Biochemist: Which surface does this nanobody cover on its target, the anti-sigma factor antagonist from Spirochaetales? Here are both chains, each numbered sequentially rather than by an antibody scheme.

Target: MELKIRKQGEIYIIDVSGDMDLYNTNQLKELFMKMLAKNIERFIINLENVSYIDSSGVGTLINIFSTVKQKNLKFYLANVHGTTKKVLELTKLMGFFPIAPSVEEALGAMQ

Starting nanobody: QVQLVESVGGLVQPGDSLRLSCAASGPTFRVIAEAWFRQVPGKEREFVSHIDAFGITKYADSVEGRFTISRDSAKRTVYLQMNTLAPEDTAAYYCAASTWWIVNRVPESDFQSWGQGTLVTVSS

The two are predicted to dock like this:
Amino acid sequence: MELKIRKQGEIYIIDVSGDMDLYNTNQLKELFMKMLAKNIERFIINLENVSYIDSSGVGTLINIFSTVKQKNLKFYLANVHGTTKKVLELTKLMGFFPIAPSVEEALGAMQ
Amino acid sequence: QVQLVESVGGLVQPGDSLRLSCAASGPTFRVIAEAWFRQVPGKEREFVSHIDAFGITKYADSVEGRFTISRDSAKRTVYLQMNTLAPEDTAAYYCAASTWWIVNRVPESDFQSWGQGTLVTVSS
Repeated sequence: MELKIRKQGEIYIIDVSGDMDLYNTNQLKELFMKMLAKNIERFIINLENVSYIDSSGVGTLINIFSTVKQKNLKFYLANVHGTTKKVLELTKLMGFFPIAPSVEEALGAMQ
Repeated sequence: QVQLVESVGGLVQPGDSLRLSCAASGPTFRVIAEAWFRQVPGKEREFVSHIDAFGITKYADSVEGRFTISRDSAKRTVYLQMNTLAPEDTAAYYCAASTWWIVNRVPESDFQSWGQGTLVTVSS
């Protein structure tokens, strides 16, 4: 798993590349917790380059979004496609997450 | 595009301190990390220090404990405090900024904006 961070104003974008599994998903959780500690309130997780996701990866996304909801913060998944989309469909989570087709559309929705 | 201007460096004696500043202008809202690099003429440019979007700092081994990077976001300025300067610290110092950052990496290639450099000379 590789994590790349960008921002547009106060909106932070996390580009996730590679696999999201038991062995690496804590990296994403740790990054998110650091961002919360810095009072970051608007997040986009870009899944464009995620090649594989298992139950641990899905659980991390649920944990992150549940935390965002509890704190009344703003969040989008962007570019849910391929294997990631199939996993979310099979687990009936496509309607659980706020999802945008692209990072650009997620940015627009957070205005 | 983000523009970076370093403060004037200087000529100092061994053991002295010097503080460099780097003022940013333009579309700084996309800047997520800042760094200092240095170059001795005839050598490759080398990493000195980095401050990420979260205020976490990293230093080259040769300067750790002597140099401190800091950020004043209100002034759009990054500082390098250089203490206990030695002749081997003589170099052109460059500030750099990036609009994206790969976690746990600080390669020179990740920085899109660069200052023109400022010369620091520590007399022998």

Structural biologist: It covers the edge of a beta sheet and the neighbouring helix. The binder's CDR3 runs along the target's first strand, making backbone hydrogen bonds with Leu3 and Ile5. CDR1 sits near that strand's far end, and CDR2 reaches between strand and helix. All the structures and outcomes we discuss are computed predictions for the interface, not measurements.

Biochemist: What happens with F54Y in CDR2?

Structural biologist: Phe54 nestles among the target's Ile5, Leu31, Met35, Lys38 and Ile40, with a backbone hydrogen bond to Lys38. With tyrosine, predicted affinity falls. The variant cannot be placed reliably on the target, so I can only suggest that a hydroxyl suits this greasy patch poorly.

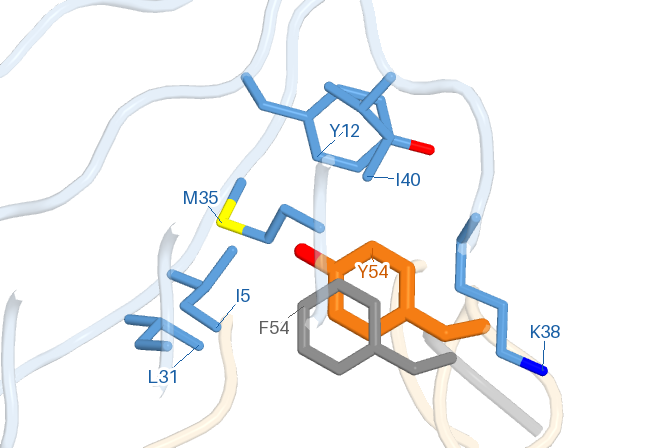
F54Y, with the old side chain in gray, the new one in orange, and target residues including Ile5, Leu31 and Met35 in blue. The close-ups each come from a single predicted structure, whose polar contacts are dashed; the text counts only contacts that most of the models share.

Biochemist: And I32Y in CDR1?

Structural biologist: Ile32 rests against the target's Ile5, Arg6 and Tyr12. The replacement is predicted to be very harmful. No dependable binding arrangement emerges; perhaps the ring is too bulky for the space over the sheet.

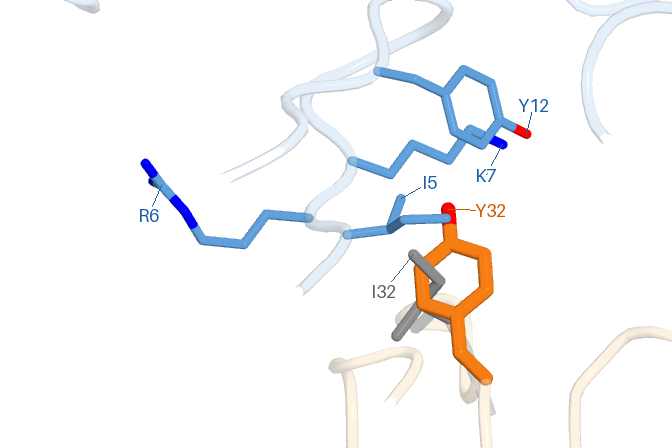
I32Y beside the target's Ile5, Arg6, Lys7 and Tyr12.

Biochemist: What about R30N with I32V, both in CDR1?

Structural biologist: Arg30 only grazes the target's Lys7 and Gln8, while Ile32 sits as I described. Predicted affinity rises, and this variant becomes the working design. Asn30 lies against Lys7 and hydrogen bonds to the backbone of the target's Gly9. Val32 contacts Arg6 and Lys7, and the binder's Phe29 gains a backbone hydrogen bond to Lys7. Shorter side chains may let the loop settle closer, though neither replacement can be credited alone.

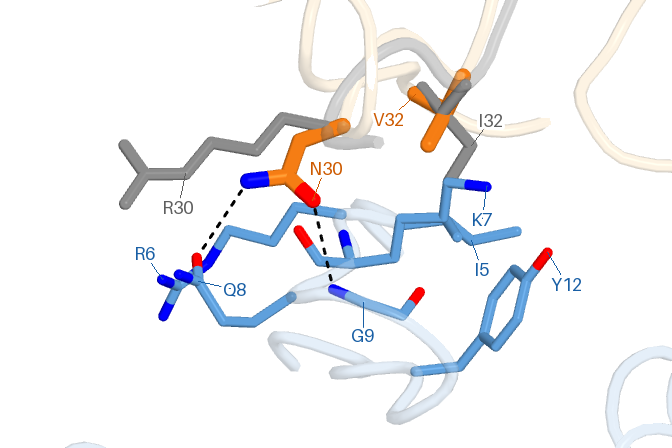
R30N and I32V with the target's Ile5 through Gly9 and Tyr12.

Biochemist: How do V103I and D110A fare in CDR3?

Structural biologist: Val103 pairs its backbone with the target's Leu3 and touches Leu3, Ile5 and Leu31; Asp110 has no lasting contact. Together the replacements lower predicted affinity. Ile103 keeps the same partners and Ala110 stays unengaged, but the binder's Phe54 loses Ile5 and its Ile102 loses the target's Lys4. Extra bulk at 103 might nudge those neighbours, or Asp110 might support the loop.

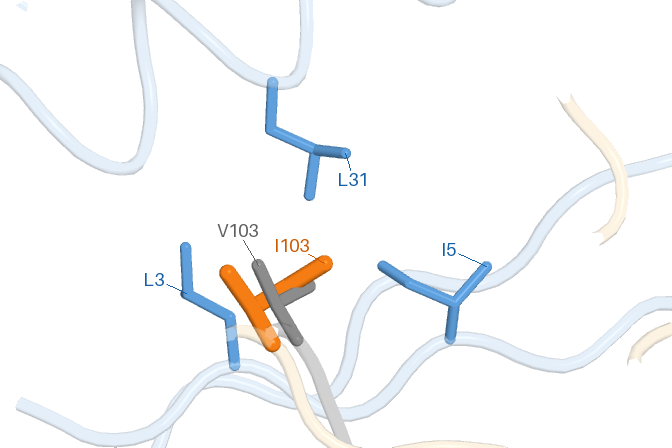
V103I among the target's Leu3, Ile5 and Leu31.

Biochemist: Suppose F29L in CDR1 comes with R105I in CDR3.

Structural biologist: Phe29 leans on the target's Gly9 besides bonding to Lys7, and Arg105 forms a salt bridge with the target's Glu2. Predicted affinity falls sharply. Leu29 preserves its position's contacts, but Ile105 makes none that persist, and Ile102 again loses Lys4. The missing charge pair is a plausible cause, although it is not isolated here.

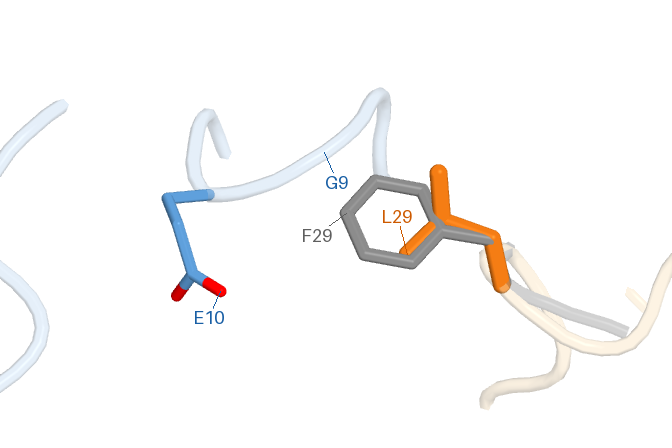
F29L near the target's Gly9 and Glu10.

Biochemist: What of F54W with W100L?

Structural biologist: Phe54 occupies the patch between strand and helix, and Trp100 in CDR3 lies against the target's Lys4. This pair is predicted to be strongly harmful. The modelled complex is too uncertain to read contacts from. Crowding at 54 and reduced cover over Lys4 are both possible.

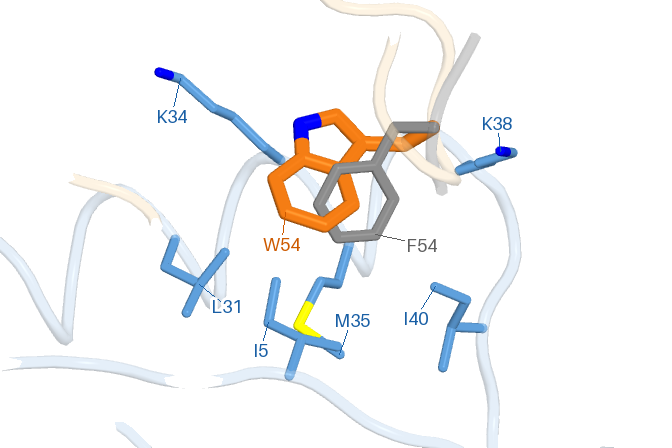
F54W with target residues including Ile5, Leu31, Met35 and Lys38.

Biochemist: And T99Y plus W100S in CDR3?

Structural biologist: Thr99 just brushes the target's Ile5, Arg6 and Lys7, next to Trp100 on Lys4. Here predicted affinity falls. Tyr99 only skims Ile5 and Arg6, while Ser100 touches Lys4 and Arg6. The contacts alone don't explain the loss, though serine presumably buries less surface than tryptophan.

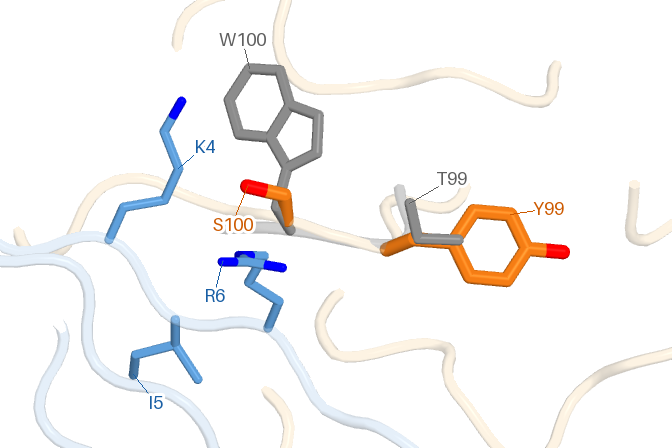
T99Y and W100S along the target's Lys4, Ile5 and Arg6.

Biochemist: What do V32S and W101D do together?

Structural biologist: Val32 contacts the target's Arg6 and Lys7. Trp101, in CDR3, covers the target's Ile5 and pairs with its backbone. There is a steep fall in predicted affinity, and no trustworthy placement of the binder. Both replacements trade nonpolar surface for polar groups, which may be costly to bury against the strand.

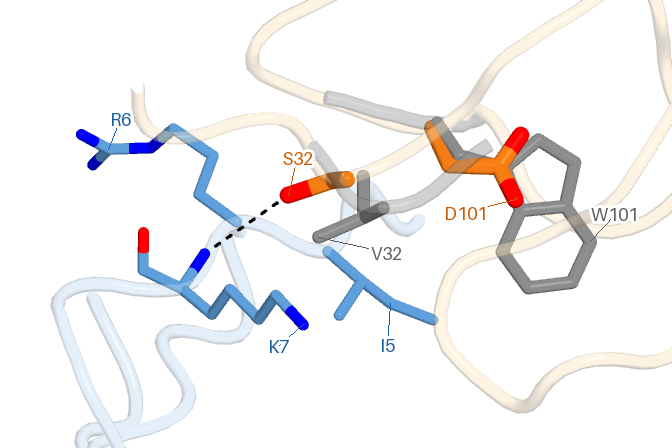
V32S and W101D with the target's Ile5, Arg6 and Lys7.

Biochemist: How about A53V in CDR2?

Structural biologist: Ala53 makes no consistent contact with the target. Valine is predicted to be helpful and joins the working design. It lightly touches the target's Ile5 and Tyr12, so it may extend the hydrophobic contact beside Phe54, or steady the loop.

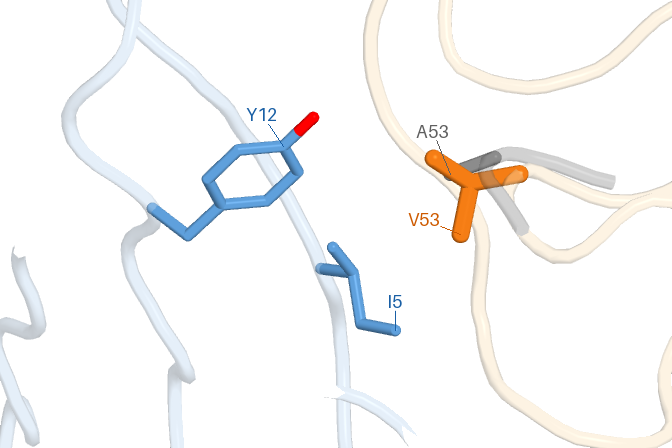
A53V beside the target's Ile5 and Tyr12.

Biochemist: And I102L in CDR3?

Structural biologist: Ile102 lies across the target's Glu2 and Lys4. Predicted affinity falls with leucine. Its partners are the same, so contacts offer no explanation. Possibly isoleucine, which branches at the beta carbon, better supports the extended backbone needed for strand pairing.

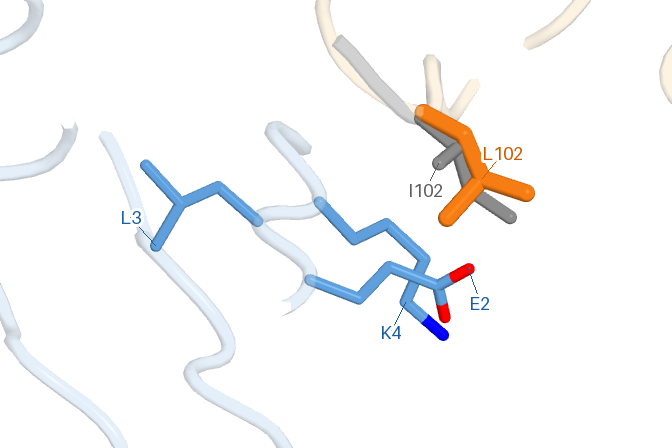
I102L next to the target's Glu2, Leu3 and Lys4.

Biochemist: What comes of W100E with W101F?

Structural biologist: In the working design, Trp100 rests on the target's Lys4 and Arg6, and Trp101 on Ile5. The combination is predicted to be harmful. Glu100 touches Lys4 and forms a salt bridge with it but loses Arg6, while Phe101 keeps the packing and backbone bond to Ile5. An exposed charge pair may not repay the loss of broad aromatic surface, but the two effects are entangled.

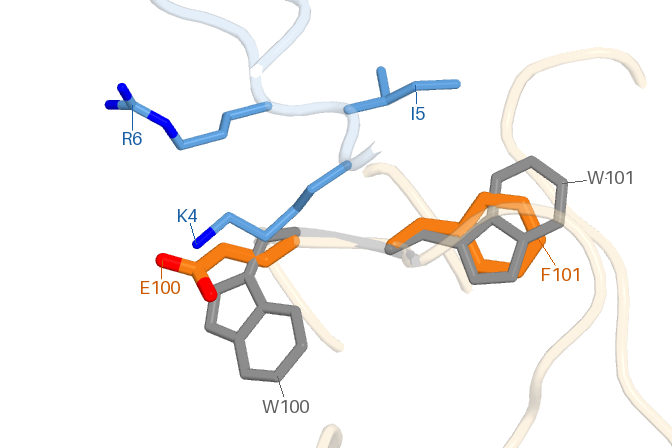
W100E and W101F along the target's Lys4, Ile5 and Arg6.

Biochemist: What if F29N accompanies F54W?

Structural biologist: Phe29 bonds to the target's Lys7 and touches Gly9; Phe54 now contacts Ile5, Leu31, Lys34, Met35 and Lys38. Predicted affinity falls a long way. Both backbone hydrogen bonds survive, but Asn29 loses Gly9, and Trp54 exchanges Leu31 and Lys34 for the target's Tyr12 and Ile40. The larger ring may fit the helix poorly. Both variants with Trp54 fare badly, though each carries another replacement.

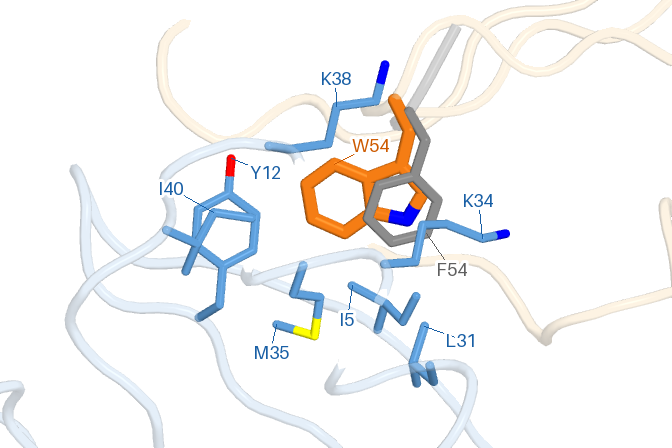
F54W amid target residues including Tyr12, Leu31, Lys34 and Ile40.

Biochemist: And G55D in CDR2, paired with W101F?

Structural biologist: Gly55 has no stable target contact, and Trp101 still covers and pairs with Ile5. Predicted affinity rises, so both replacements enter the working design. Asp55 lies against the target's Lys38 and forms a salt bridge, while Phe101 retains the Ile5 interactions. Phe54 gains Ile40 but gives up its packing and hydrogen bond with Lys38. The new charge pair is a likely contributor, though no variant separates it from the smaller ring.

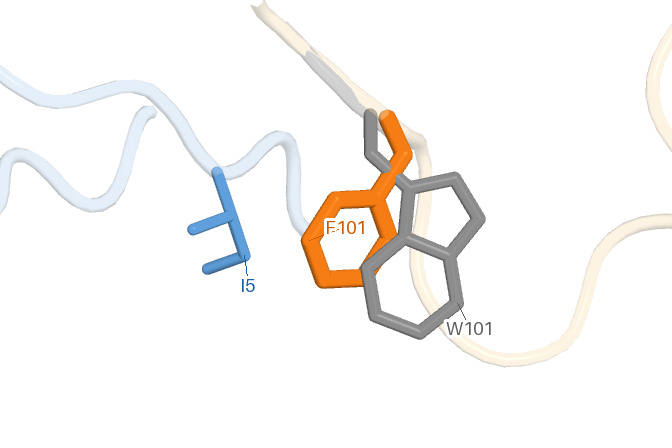
W101F against the target's Ile5.

Biochemist: How does CDR3 take F101E and V103L?

Structural biologist: Phe101 sits on the target's Ile5, and Val103 on Leu3, Ile5 and Leu31. These replacements are predicted to be harmful. The backbone pairing holds and Glu101 still touches Ile5, but Leu103 reaches only Leu3. Elsewhere, Asn30 picks up the target's Gln8, and Phe54 takes over from Asp55 in packing against Lys38. I suspect a poorer shape at 103, a charge beside nonpolar Ile5, or both.

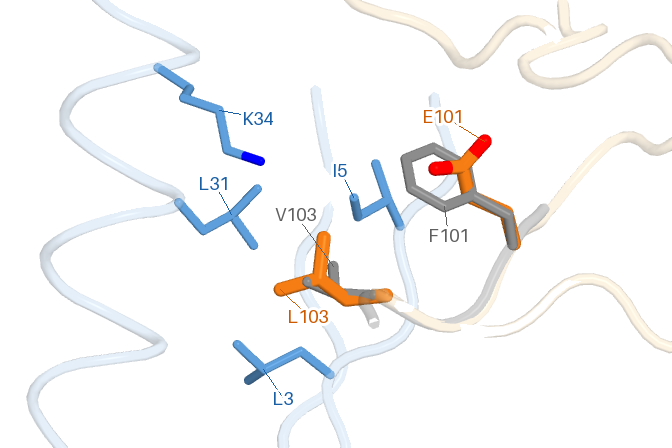
F101E and V103L with the target's Leu3, Ile5, Leu31 and Lys34.

Biochemist: What does F54S do?

Structural biologist: Phe54 at this point contacts the target's Ile5, Leu31, Met35 and Ile40. With serine, predicted affinity falls heavily. Ser54 makes only glancing contact with Met35 and Lys38, probably leaving the hydrophobic patch unfilled. As a lone replacement, it shows this side chain's importance directly.

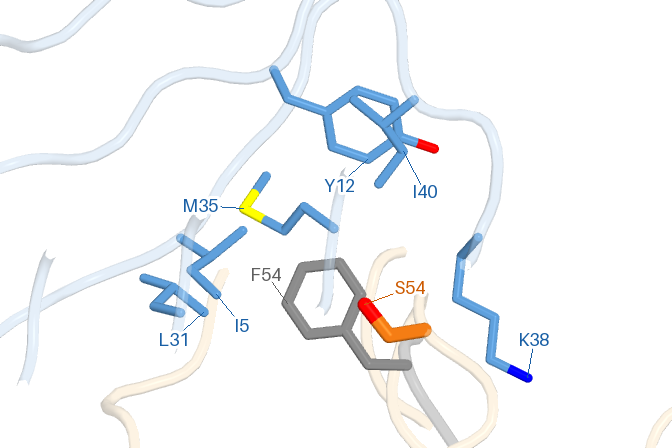
F54S with target residues including Ile5, Leu31, Met35 and Ile40.

Biochemist: And F29D with N30D in CDR1?

Structural biologist: Phe29 has its backbone bond to the target's Lys7, and Asn30 bonds to the backbone of Gly9. Predicted affinity is about unchanged, and the working design stays as it is. The aspartates keep both bonds, probably because one needs only the main chain and aspartate resembles asparagine in shape.

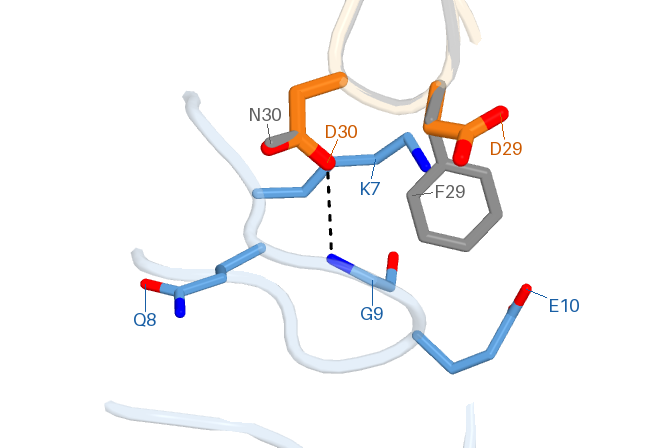
F29D and N30D by the target's Lys7, Gln8, Gly9 and Glu10.

Biochemist: What about T99K with R105K in CDR3?

Structural biologist: Thr99 skims the target's Ile5, Arg6 and Lys7, and Arg105 bridges to Glu2. The pair is predicted to be harmless but brings no gain, so it is not kept. Lys99 is just as peripheral, Lys105 only grazes Glu2, and Asp55 stops packing against Lys38. A positive charge near Glu2 may suffice without a firm salt bridge, which would also fit the poor showing of the Ile105 variant.

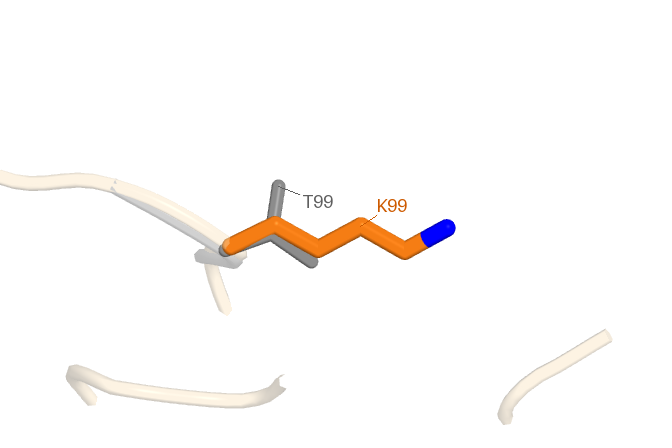
T99K, with no target residue close enough to be drawn.

Biochemist: Which design comes out best overall?

Structural biologist: The working design carrying R30N, I32V, A53V, G55D and W101F. Its predicted affinity is far above the starting nanobody's, and its interface is modelled with confidence. In it, Val53 rests on the target's Tyr12, and the binder's Ile56 on the target's Lys34.

Its sequence is: QVQLVESVGGLVQPGDSLRLSCAASGPTFNVVAEAWFRQVPGKEREFVSHIDVFDITKYADSVEGRFTISRDSAKRTVYLQMNTLAPEDTAAYYCAASTWFIVNRVPESDFQSWGQGTLVTVSS

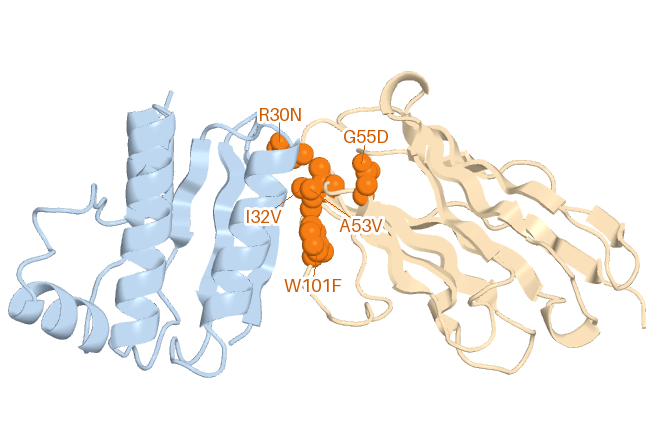
The whole final complex, with the target in pale blue, the binder in pale orange, and side chains that differ from the start as orange spheres.

Biochemist: So what does this target want from a binder?

Structural biologist: The predictions favor a CDR3 that pairs with the backbone of the target's Leu3 and Ile5, presenting tryptophan at 100, an aromatic ring at 101, isoleucine at 102 and valine at 103. In CDR2 they favor phenylalanine at 54, filling the hydrophobic patch between strand and helix, with valine beside it at 53. Complementary charges appear to suit the rim: aspartate at 55 for the target's Lys38, and a positive residue at 105 for its Glu2. CDR1 does best with a compact valine at 32 and asparagine or aspartate at 30, while 29 seems to work mainly through its backbone.

They argue against larger or more polar residues at 54, tyrosine at 32 and leucine at 102. With less certainty, since these came in pairs, they also disfavor serine at 32, smaller residues at 100, acids at 101, bulkier residues at 103 and loss of the charge at 105.